A methionine on one of the target's helices stands out at this site, with four binder side chains gathered around it in the starting model. The target is a nuclear transport factor 2 family protein from Acaryochloris, and the binder is a 78-residue minibinder. All structures and binding effects here are computed predictions, not laboratory measurements.

Target sequence: MTLSSSQITDIVNAYFSSFSAMNAAEWAKLFTPDAQAFDPVGNPPSNPQADSEQFFGMLRQVNESLEAKPESIFIGGNEAAVKWSLHAVSKGQKEASAEGISIFVINEAGLLEKVSAYWDDKAFMAQFQD

Starting binder: EEFDEDDTEEELLEKILRFLRKNIPPVLNPWVFILIVANPDVDDEEIRRLLKEYGKHIHPDYPEFLEIVRAFRRKRRR

This is the structural model for those sequences.
Amino acid sequence: MTLSSSQITDIVNAYFSSFSAMNAAEWAKLFTPDAQAFDPVGNPPSNPQADSEQFFGMLRQVNESLEAKPESIFIGGNEAAVKWSLHAVSKGQKEASAEGISIFVINEAGLLEKVSAYWDDKAFMAQFQD
Amino acid sequence: EEFDEDDTEEELLEKILRFLRKNIPPVLNPWVFILIVANPDVDDEEIRRLLKEYGKHIHPDYPEFLEIVRAFRRKRRR
């Protein structure tokens, strides 16, 4: 069974809005209990429901503000390829931006099974060294 | 990771990154790095607490890691 484009778009938007709010509970509830998040792809996966409190707890310690935006959304079946941007302002008042592509795999119930993020996190970190 | 007083800023940074990859869940690495590097008010006690909270295991060279972080910060302040 295939979700509508509107349903998939809503799921993608909720992912990025809850991420930007650094809201662990709202972000984690978008996923199945055994979902895998690869961030960046190449790392071992995390489990959003098990790990989100730790992850967003750290993000809230680091960042004064965080803005993650879906710039383009391309849908195929129950998957979406999303070009996104990220802007972070640290509590030390340093700023950095990144962009990347993430692949969202969504089950028939409208829950995320897998998110695979392709981005250069080393280049992002390097911006804070200036 | 072993502290070497002759290390350049780049060498100290690489030691920090290797320690984090080994001891902190990888998804957290950029953010822990930013906390250590971009927040000058973070002191040794806060770093210890962070490693205790987010670290996978007690690492035998933890005191030496703090020495590496201190050396890195000294070089950056110049």

That methionine is target Met58, met by binder Leu28, Val32, Leu50 and Tyr54. The binder's second helix makes most of the interface, also covering target Val62, Phe124, Met125 and Phe128. Each mutant carries swaps in the binder and is compared with the current lead, initially the starting design.

The predicted effect of Asp6Gly/Val27Phe/Ala38Gly on affinity is detrimental. The binder shifts pose: Phe27 only grazes target Val62, whereas valine rested on Asp39 and Phe55, and Gly38 loses alanine's contact with target Phe128. Loop position 6 has no steady contact either way.

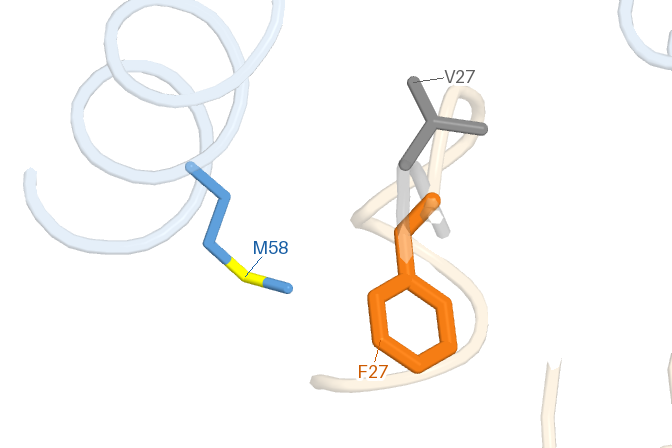
Val27Phe near target Met58, with the old binder laid onto the new pose, the old side chain gray, the new one orange and the target blue. Throughout, dashed lines are the polar contacts of just the one model drawn; the text counts only contacts that most of the models share.

If the binder takes on Val27Phe/Ile34Val, its engagement is expected to be badly impaired. No reliable pose emerges. In the current lead, Ile34 on the second helix sits against target Val62, Phe124 and Phe128, a hydrophobic patch that the shorter valine may underfill.

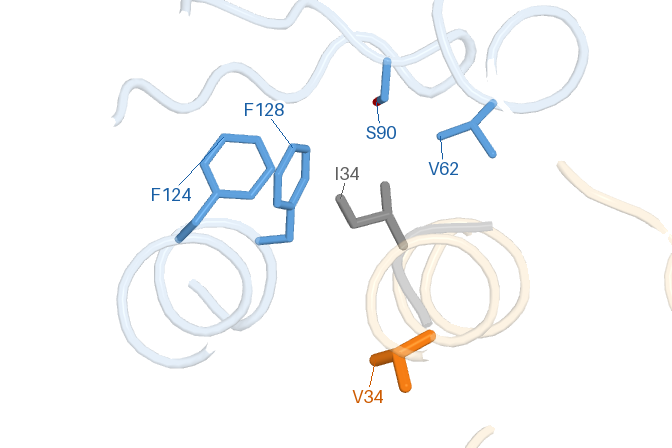
Ile34Val, overlaid on the earlier pose, with target Val62, Phe124 and Phe128.

In the Val32Met/Phe33Tyr/Ile34Trp mutant, the modelled hold on the target is weaker, and the placement is uncertain. Three consecutive side chains grow at once. Tryptophan may be too bulky for Ile34's niche, and methionine may crowd target Met58 where Val32 fits.

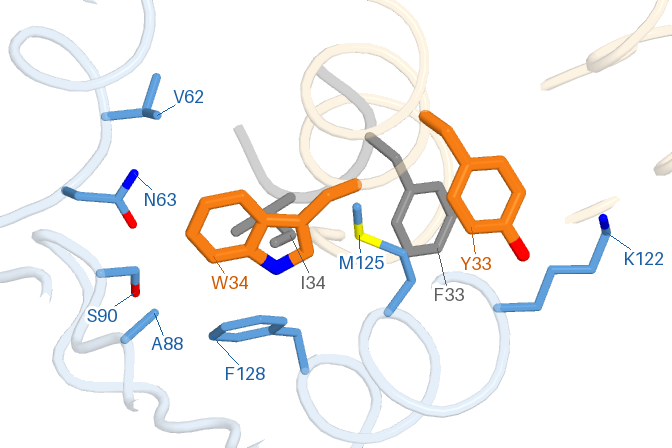
Ile34Trp and Phe33Tyr with target Val62, Met125 and Phe128.

When Val32Trp/Arg76Leu enters the current lead, predicted binding is greatly weakened, with no dependable pose. Arg76, on the fourth helix, hydrogen-bonds to the backbone of target Phe128 and Gln129, which a leucine side chain cannot do. Tryptophan also adds considerable bulk beside target Met58.

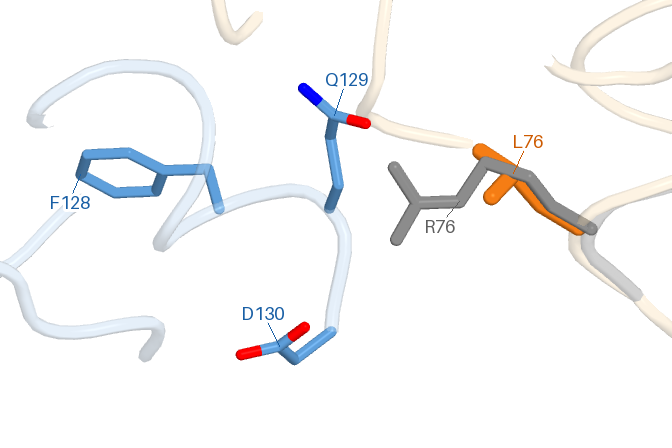
Arg76Leu, overlaid on the earlier pose, with target Phe128, Gln129 and Asp130.

Introduce Leu28His/Pro30Glu/Tyr54Leu and computed binding declines steeply. The pose is unresolved, but the old contacts suggest reasons. Histidine brings polarity to target Phe55 and Met58, glutamate puts a like charge near target Asp121, and leucine cannot keep Tyr54's hydrogen bond to target Gln61.

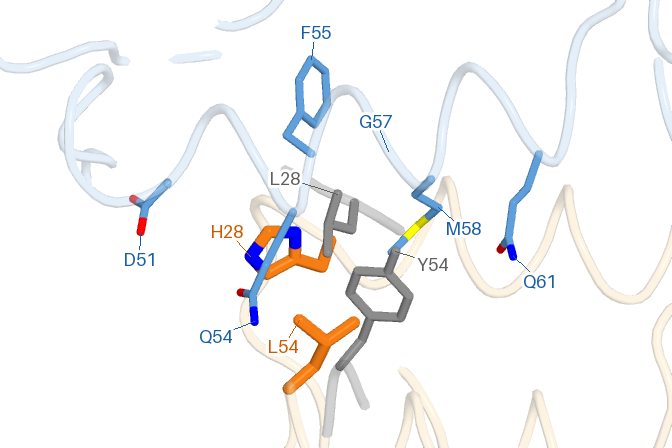
Leu28His and Tyr54Leu with target Gln54, Phe55, Met58 and Gln61.

The expected effect of Pro30Tyr/Val32Asp/Leu50Asp on affinity is severely detrimental, and the binder finds no convincing seat. Val32 and the third helix's Leu50 both lean on target Met58, where burying two carboxylates is probably costly. Tyrosine may also crowd target Asp121 and Met125.

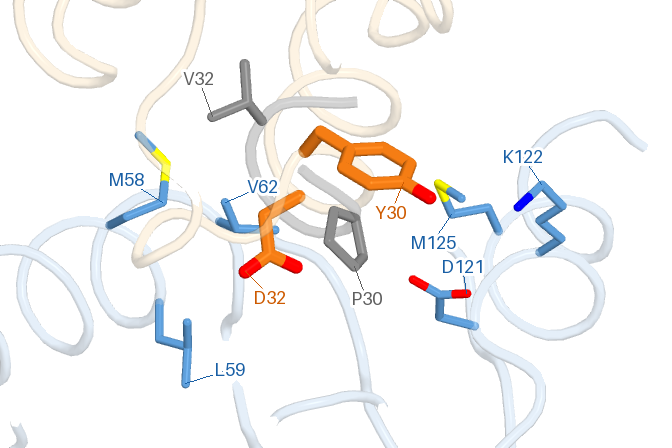
Val32Asp and Pro30Tyr, overlaid on the earlier pose, with target Met58, Asp121 and Met125.

If the binder takes on Ile34Glu/Ala38Gln, its predicted engagement is heavily impaired. Both original side chains touch target Phe128. Charged or polar replacements plausibly suit that aromatic surface poorly, though there is no trustworthy pose to inspect.

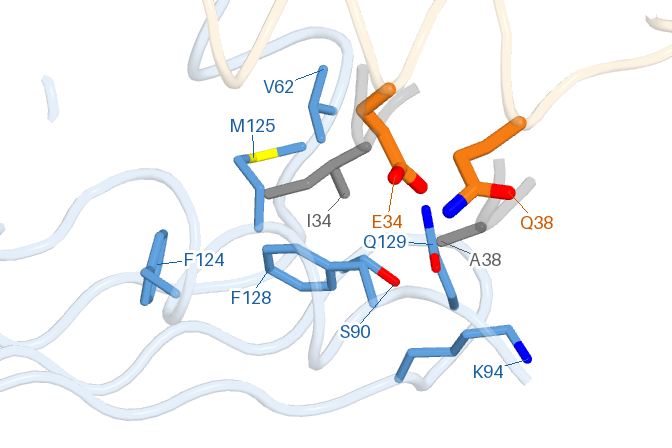
Ile34Glu and Ala38Gln with target Val62, Phe124 and Phe128.

In the Ile34Thr/Val37Leu mutant, the computed hold is far weaker and the pose doubtful. Threonine shrinks position 34 and puts a hydroxyl among hydrophobic neighbours. Val37 only brushes target Phe128, so its contacts say little about leucine's part.

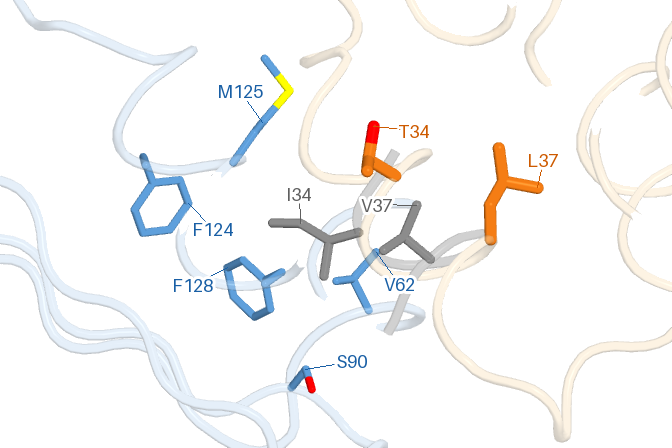
Ile34Thr, overlaid on the earlier pose, with target Val62, Phe124 and Phe128.

When Leu13Met/Leu28His/Arg49Tyr is introduced, modelled binding is sharply weakened, leaving no clear placement. Histidine may be a poor substitute for Leu28 against target Phe55 and Met58. However, Leu13 on the first helix meets target Gln129 and Arg49 skims target Gln61, so the blame could be shared.

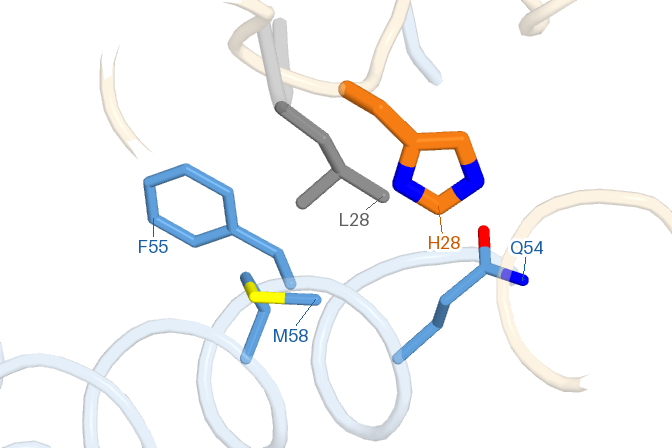
Leu28His, overlaid on the earlier pose, with target Gln54, Phe55 and Met58.

Introduce Leu50Met/Arg76Tyr and you get a large decline in predicted binding, without a settled pose. Methionine keeps position 50 hydrophobic beside target Met58, while tyrosine probably cannot reproduce arginine's hydrogen bonds to the target backbone.

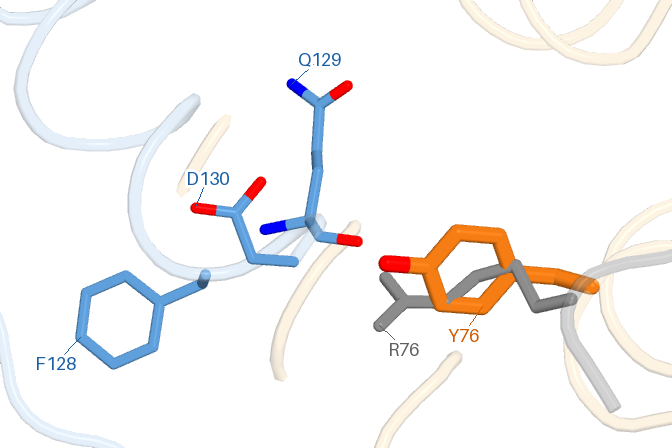
Arg76Tyr, overlaid on the earlier pose, with target Phe128, Gln129 and Asp130.

The computed effect of Leu13Gln/Phe33Thr on affinity is detrimental, and the new contacts cannot be read reliably. Both original residues lie against target Gln129, and Phe33 also covers target Met125. A small, polar threonine would likely cover less of that surface.

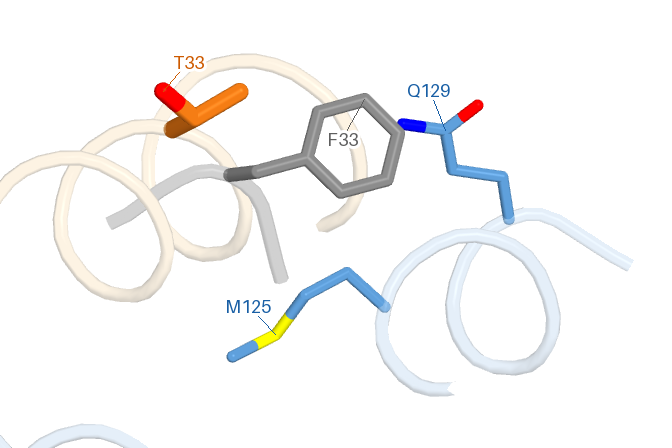
Phe33Thr with target Met125 and Gln129.

If the binder takes on Leu28Phe/Ala38Ser/Arg49Met, its engagement is predicted to be greatly impaired, with no credible pose. Phenylalanine is hydrophobic but may be the wrong shape for Leu28's place by target Phe55 and Met58. Serine meanwhile adds polarity next to target Phe128.

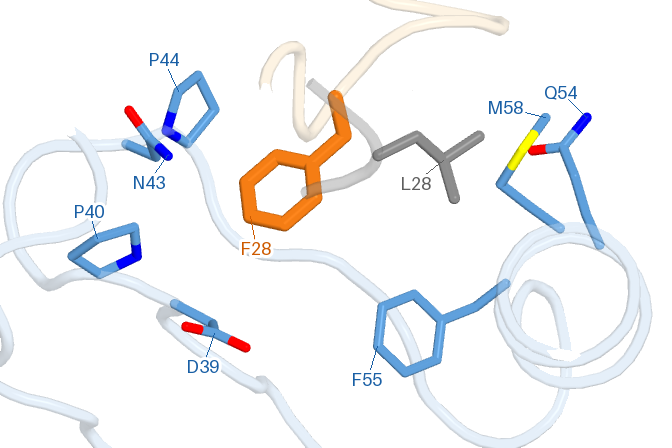
Leu28Phe, overlaid on the earlier pose, with target Gln54, Phe55 and Met58.

In the Pro25Tyr/Phe33Ile mutant, the expected hold is much weaker and the binder's position uncertain. Isoleucine removes the ring that lies on target Met125 and Gln129. Pro25 hardly reaches target Gln54, so any role it has may lie in shaping the loop before the second helix.

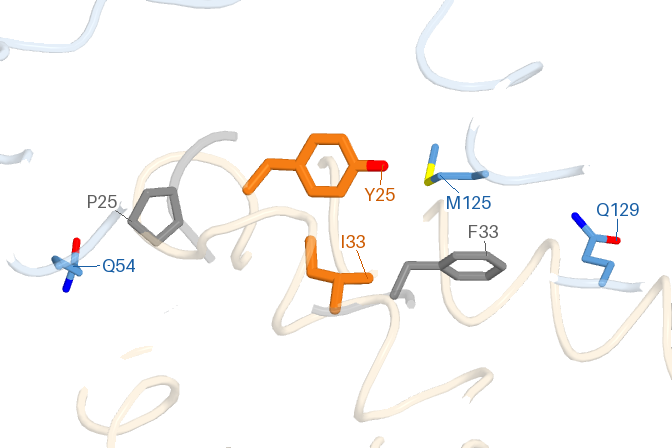
Phe33Ile and Pro25Tyr, overlaid on the earlier pose, with target Gln54, Met125 and Gln129.

When Leu13Val/Leu28Lys/Arg76Lys enters the current lead, predicted binding is severely weakened, and no firm pose results. Lys28 would bring a charge to target Phe55 and Met58. Lys76 keeps the positive charge but lacks arginine's broad hydrogen-bonding group, and Val13 shortens the reach toward target Gln129.

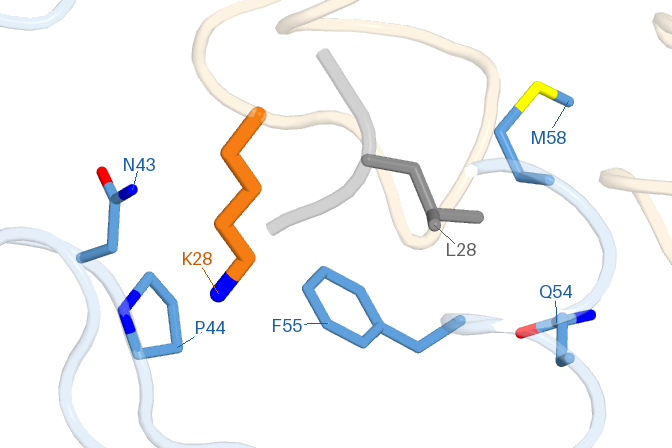
Leu28Lys, overlaid on the earlier pose, with target Gln54, Phe55 and Met58.

Introduce Val27Phe/Phe33Tyr/Ala38Gly and you get an improvement in modelled binding, so all three swaps join the current lead. Phe27 keeps target Phe55 and trades Asp39 for Ser46 and Asp51. Tyr33 still covers target Met125 and now hydrogen-bonds to Gln129, while Gly38 makes only glancing contacts. Elsewhere, binder Pro26 gains target Pro44 and binder Val37 gains target Gln129, although binder Leu17 and Trp31 lose some packing.

Phe27 and Gly38 also appear in the unsuccessful first mutant. The difference could come from adding Tyr33 or from keeping Asp6.

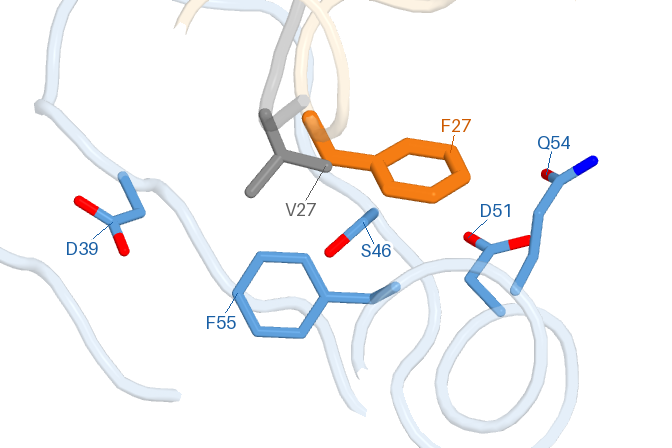
Val27Phe with target Asp39, Ser46, Asp51 and Phe55.

The predicted effect of Pro30Thr/Phe72Tyr on affinity is strongly beneficial, and both swaps are carried forward. Thr30 retains proline's contact with target Met125 and adds a hydrogen bond to Asp121, for which proline has no donor. Binder Leu17 regains target Met125, and binder Trp31 regains target Asn63 while leaving Met58. Tyr72, on the fourth helix, just reaches target Gln129, whereas phenylalanine had no steady contact. The threonine offers the more visible explanation, but neither swap is tested alone.

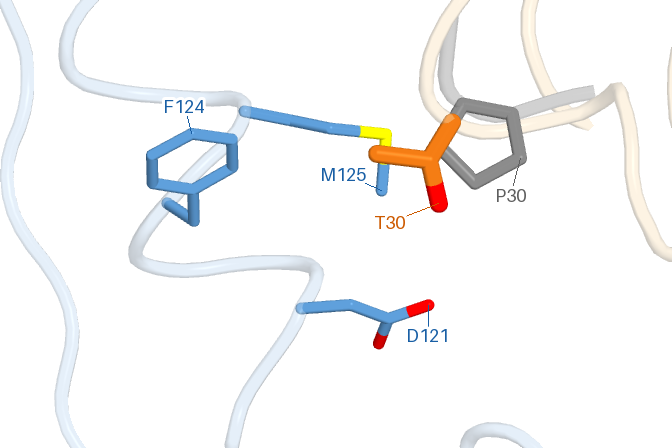
Pro30Thr with target Asp121, Phe124 and Met125.

If the current lead takes on Pro26Asp/Ile34Val/Glu53Lys, its engagement is expected to be greatly impaired. Val34 loses target Phe124, Asp26 only skims the target Pro44 that proline rested on, and Lys53 merely brushes target Gln54. New contacts elsewhere, including a hydrogen bond from binder Arg76 to the backbone of target Asp130, apparently do not compensate.

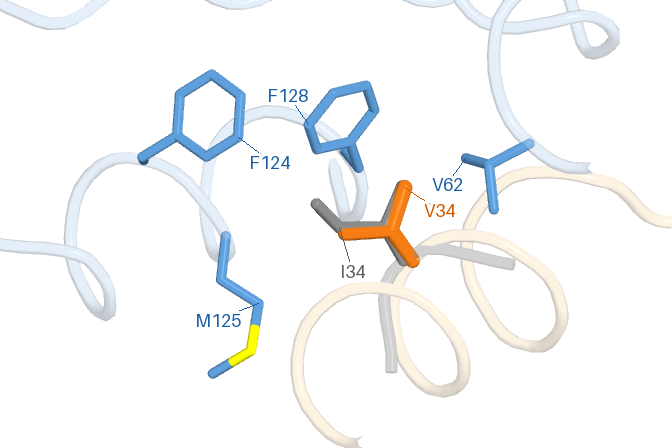
Ile34Val with target Val62, Phe124, Met125 and Phe128.

In the Ile34Thr/Tyr54Trp mutant, the modelled hold is far weaker, with no reliable placement. Threonine again offers less hydrophobic surface to the patch around target Phe124, and tryptophan may not fit where Tyr54 lies on target Gln54 and Met58.

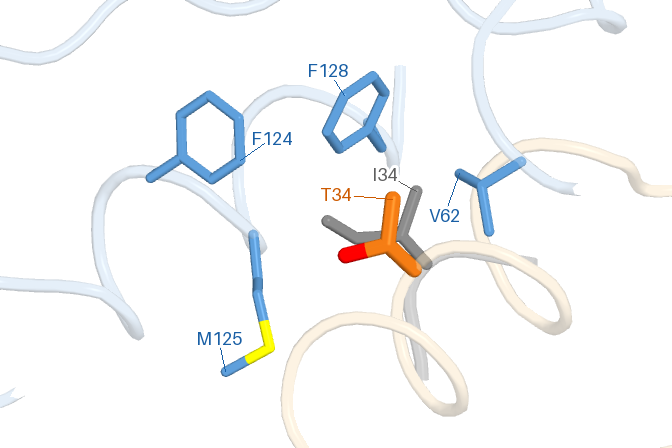
Ile34Thr with target Val62, Phe124, Met125 and Phe128.

When Val32Phe/Ile34Val is introduced, computed binding is weakened. Phe32 stays on target Met58, but Val34 loses target Phe124 and Met125. Binder Thr30 and Trp31 pick up packing, yet the result again suggests that valine leaves this patch underfilled.

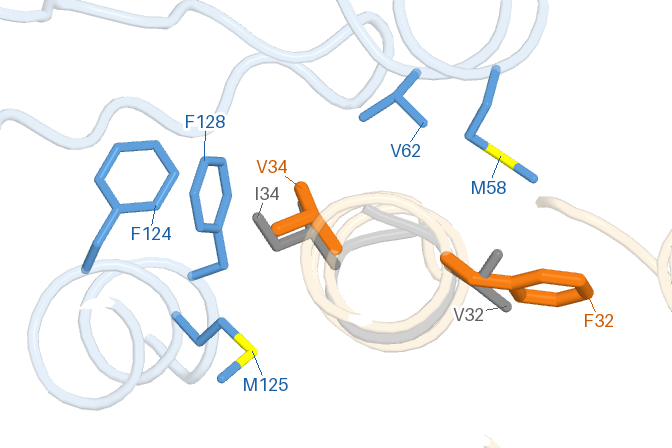
Ile34Val and Val32Phe with target Met58, Val62, Phe124, Met125 and Phe128.

The best design overall carries Val27Phe/Pro30Thr/Phe33Tyr/Ala38Gly/Phe72Tyr. It is predicted to bind far better than the start, with a confidently modelled interface.

Final binder: EEFDEDDTEEELLEKILRFLRKNIPPFLNTWVYILIVGNPDVDDEEIRRLLKEYGKHIHPDYPEFLEIVRAYRRKRRR

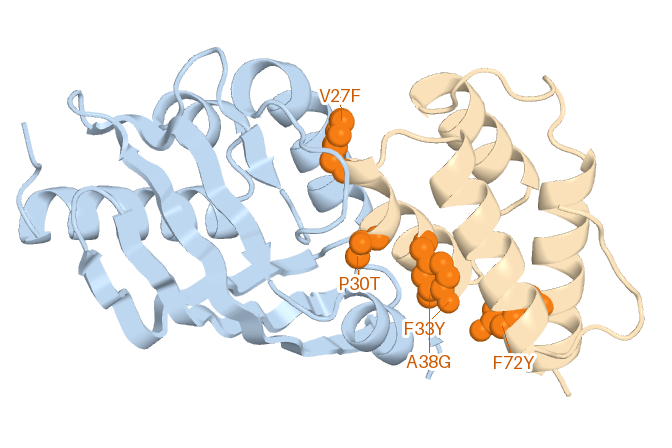
The final complex, with the target pale blue, the binder pale orange and the side chains that differ from the start as orange spheres.

The predictions favor a hydrophobic second helix with hydrogen-bonding groups along its edge. At the centre, binder Ile34 and Trp31 share target Val62 and Phe124, while binder Leu28, Val32 and Tyr54 surround target Met58. Around them, the favored combination has a phenylalanine at 27 against target Phe55, a small hydroxyl side chain at 30 for target Asp121, and a tyrosine at 33 for target Met125 and Gln129. Binder Arg76, despite lying near target Lys94, bonds to the backbone of target Gln129 and forms a salt bridge with Asp130.

The predictions disfavor shrinking or enlarging Ile34 or making it polar, putting charge or extra bulk around target Met58, removing the ring at 33, and replacing Arg76. Every mutant combines swaps, so these preferences are inferred from recurring patterns, and the case for Trp31 rests on its modelled contacts alone.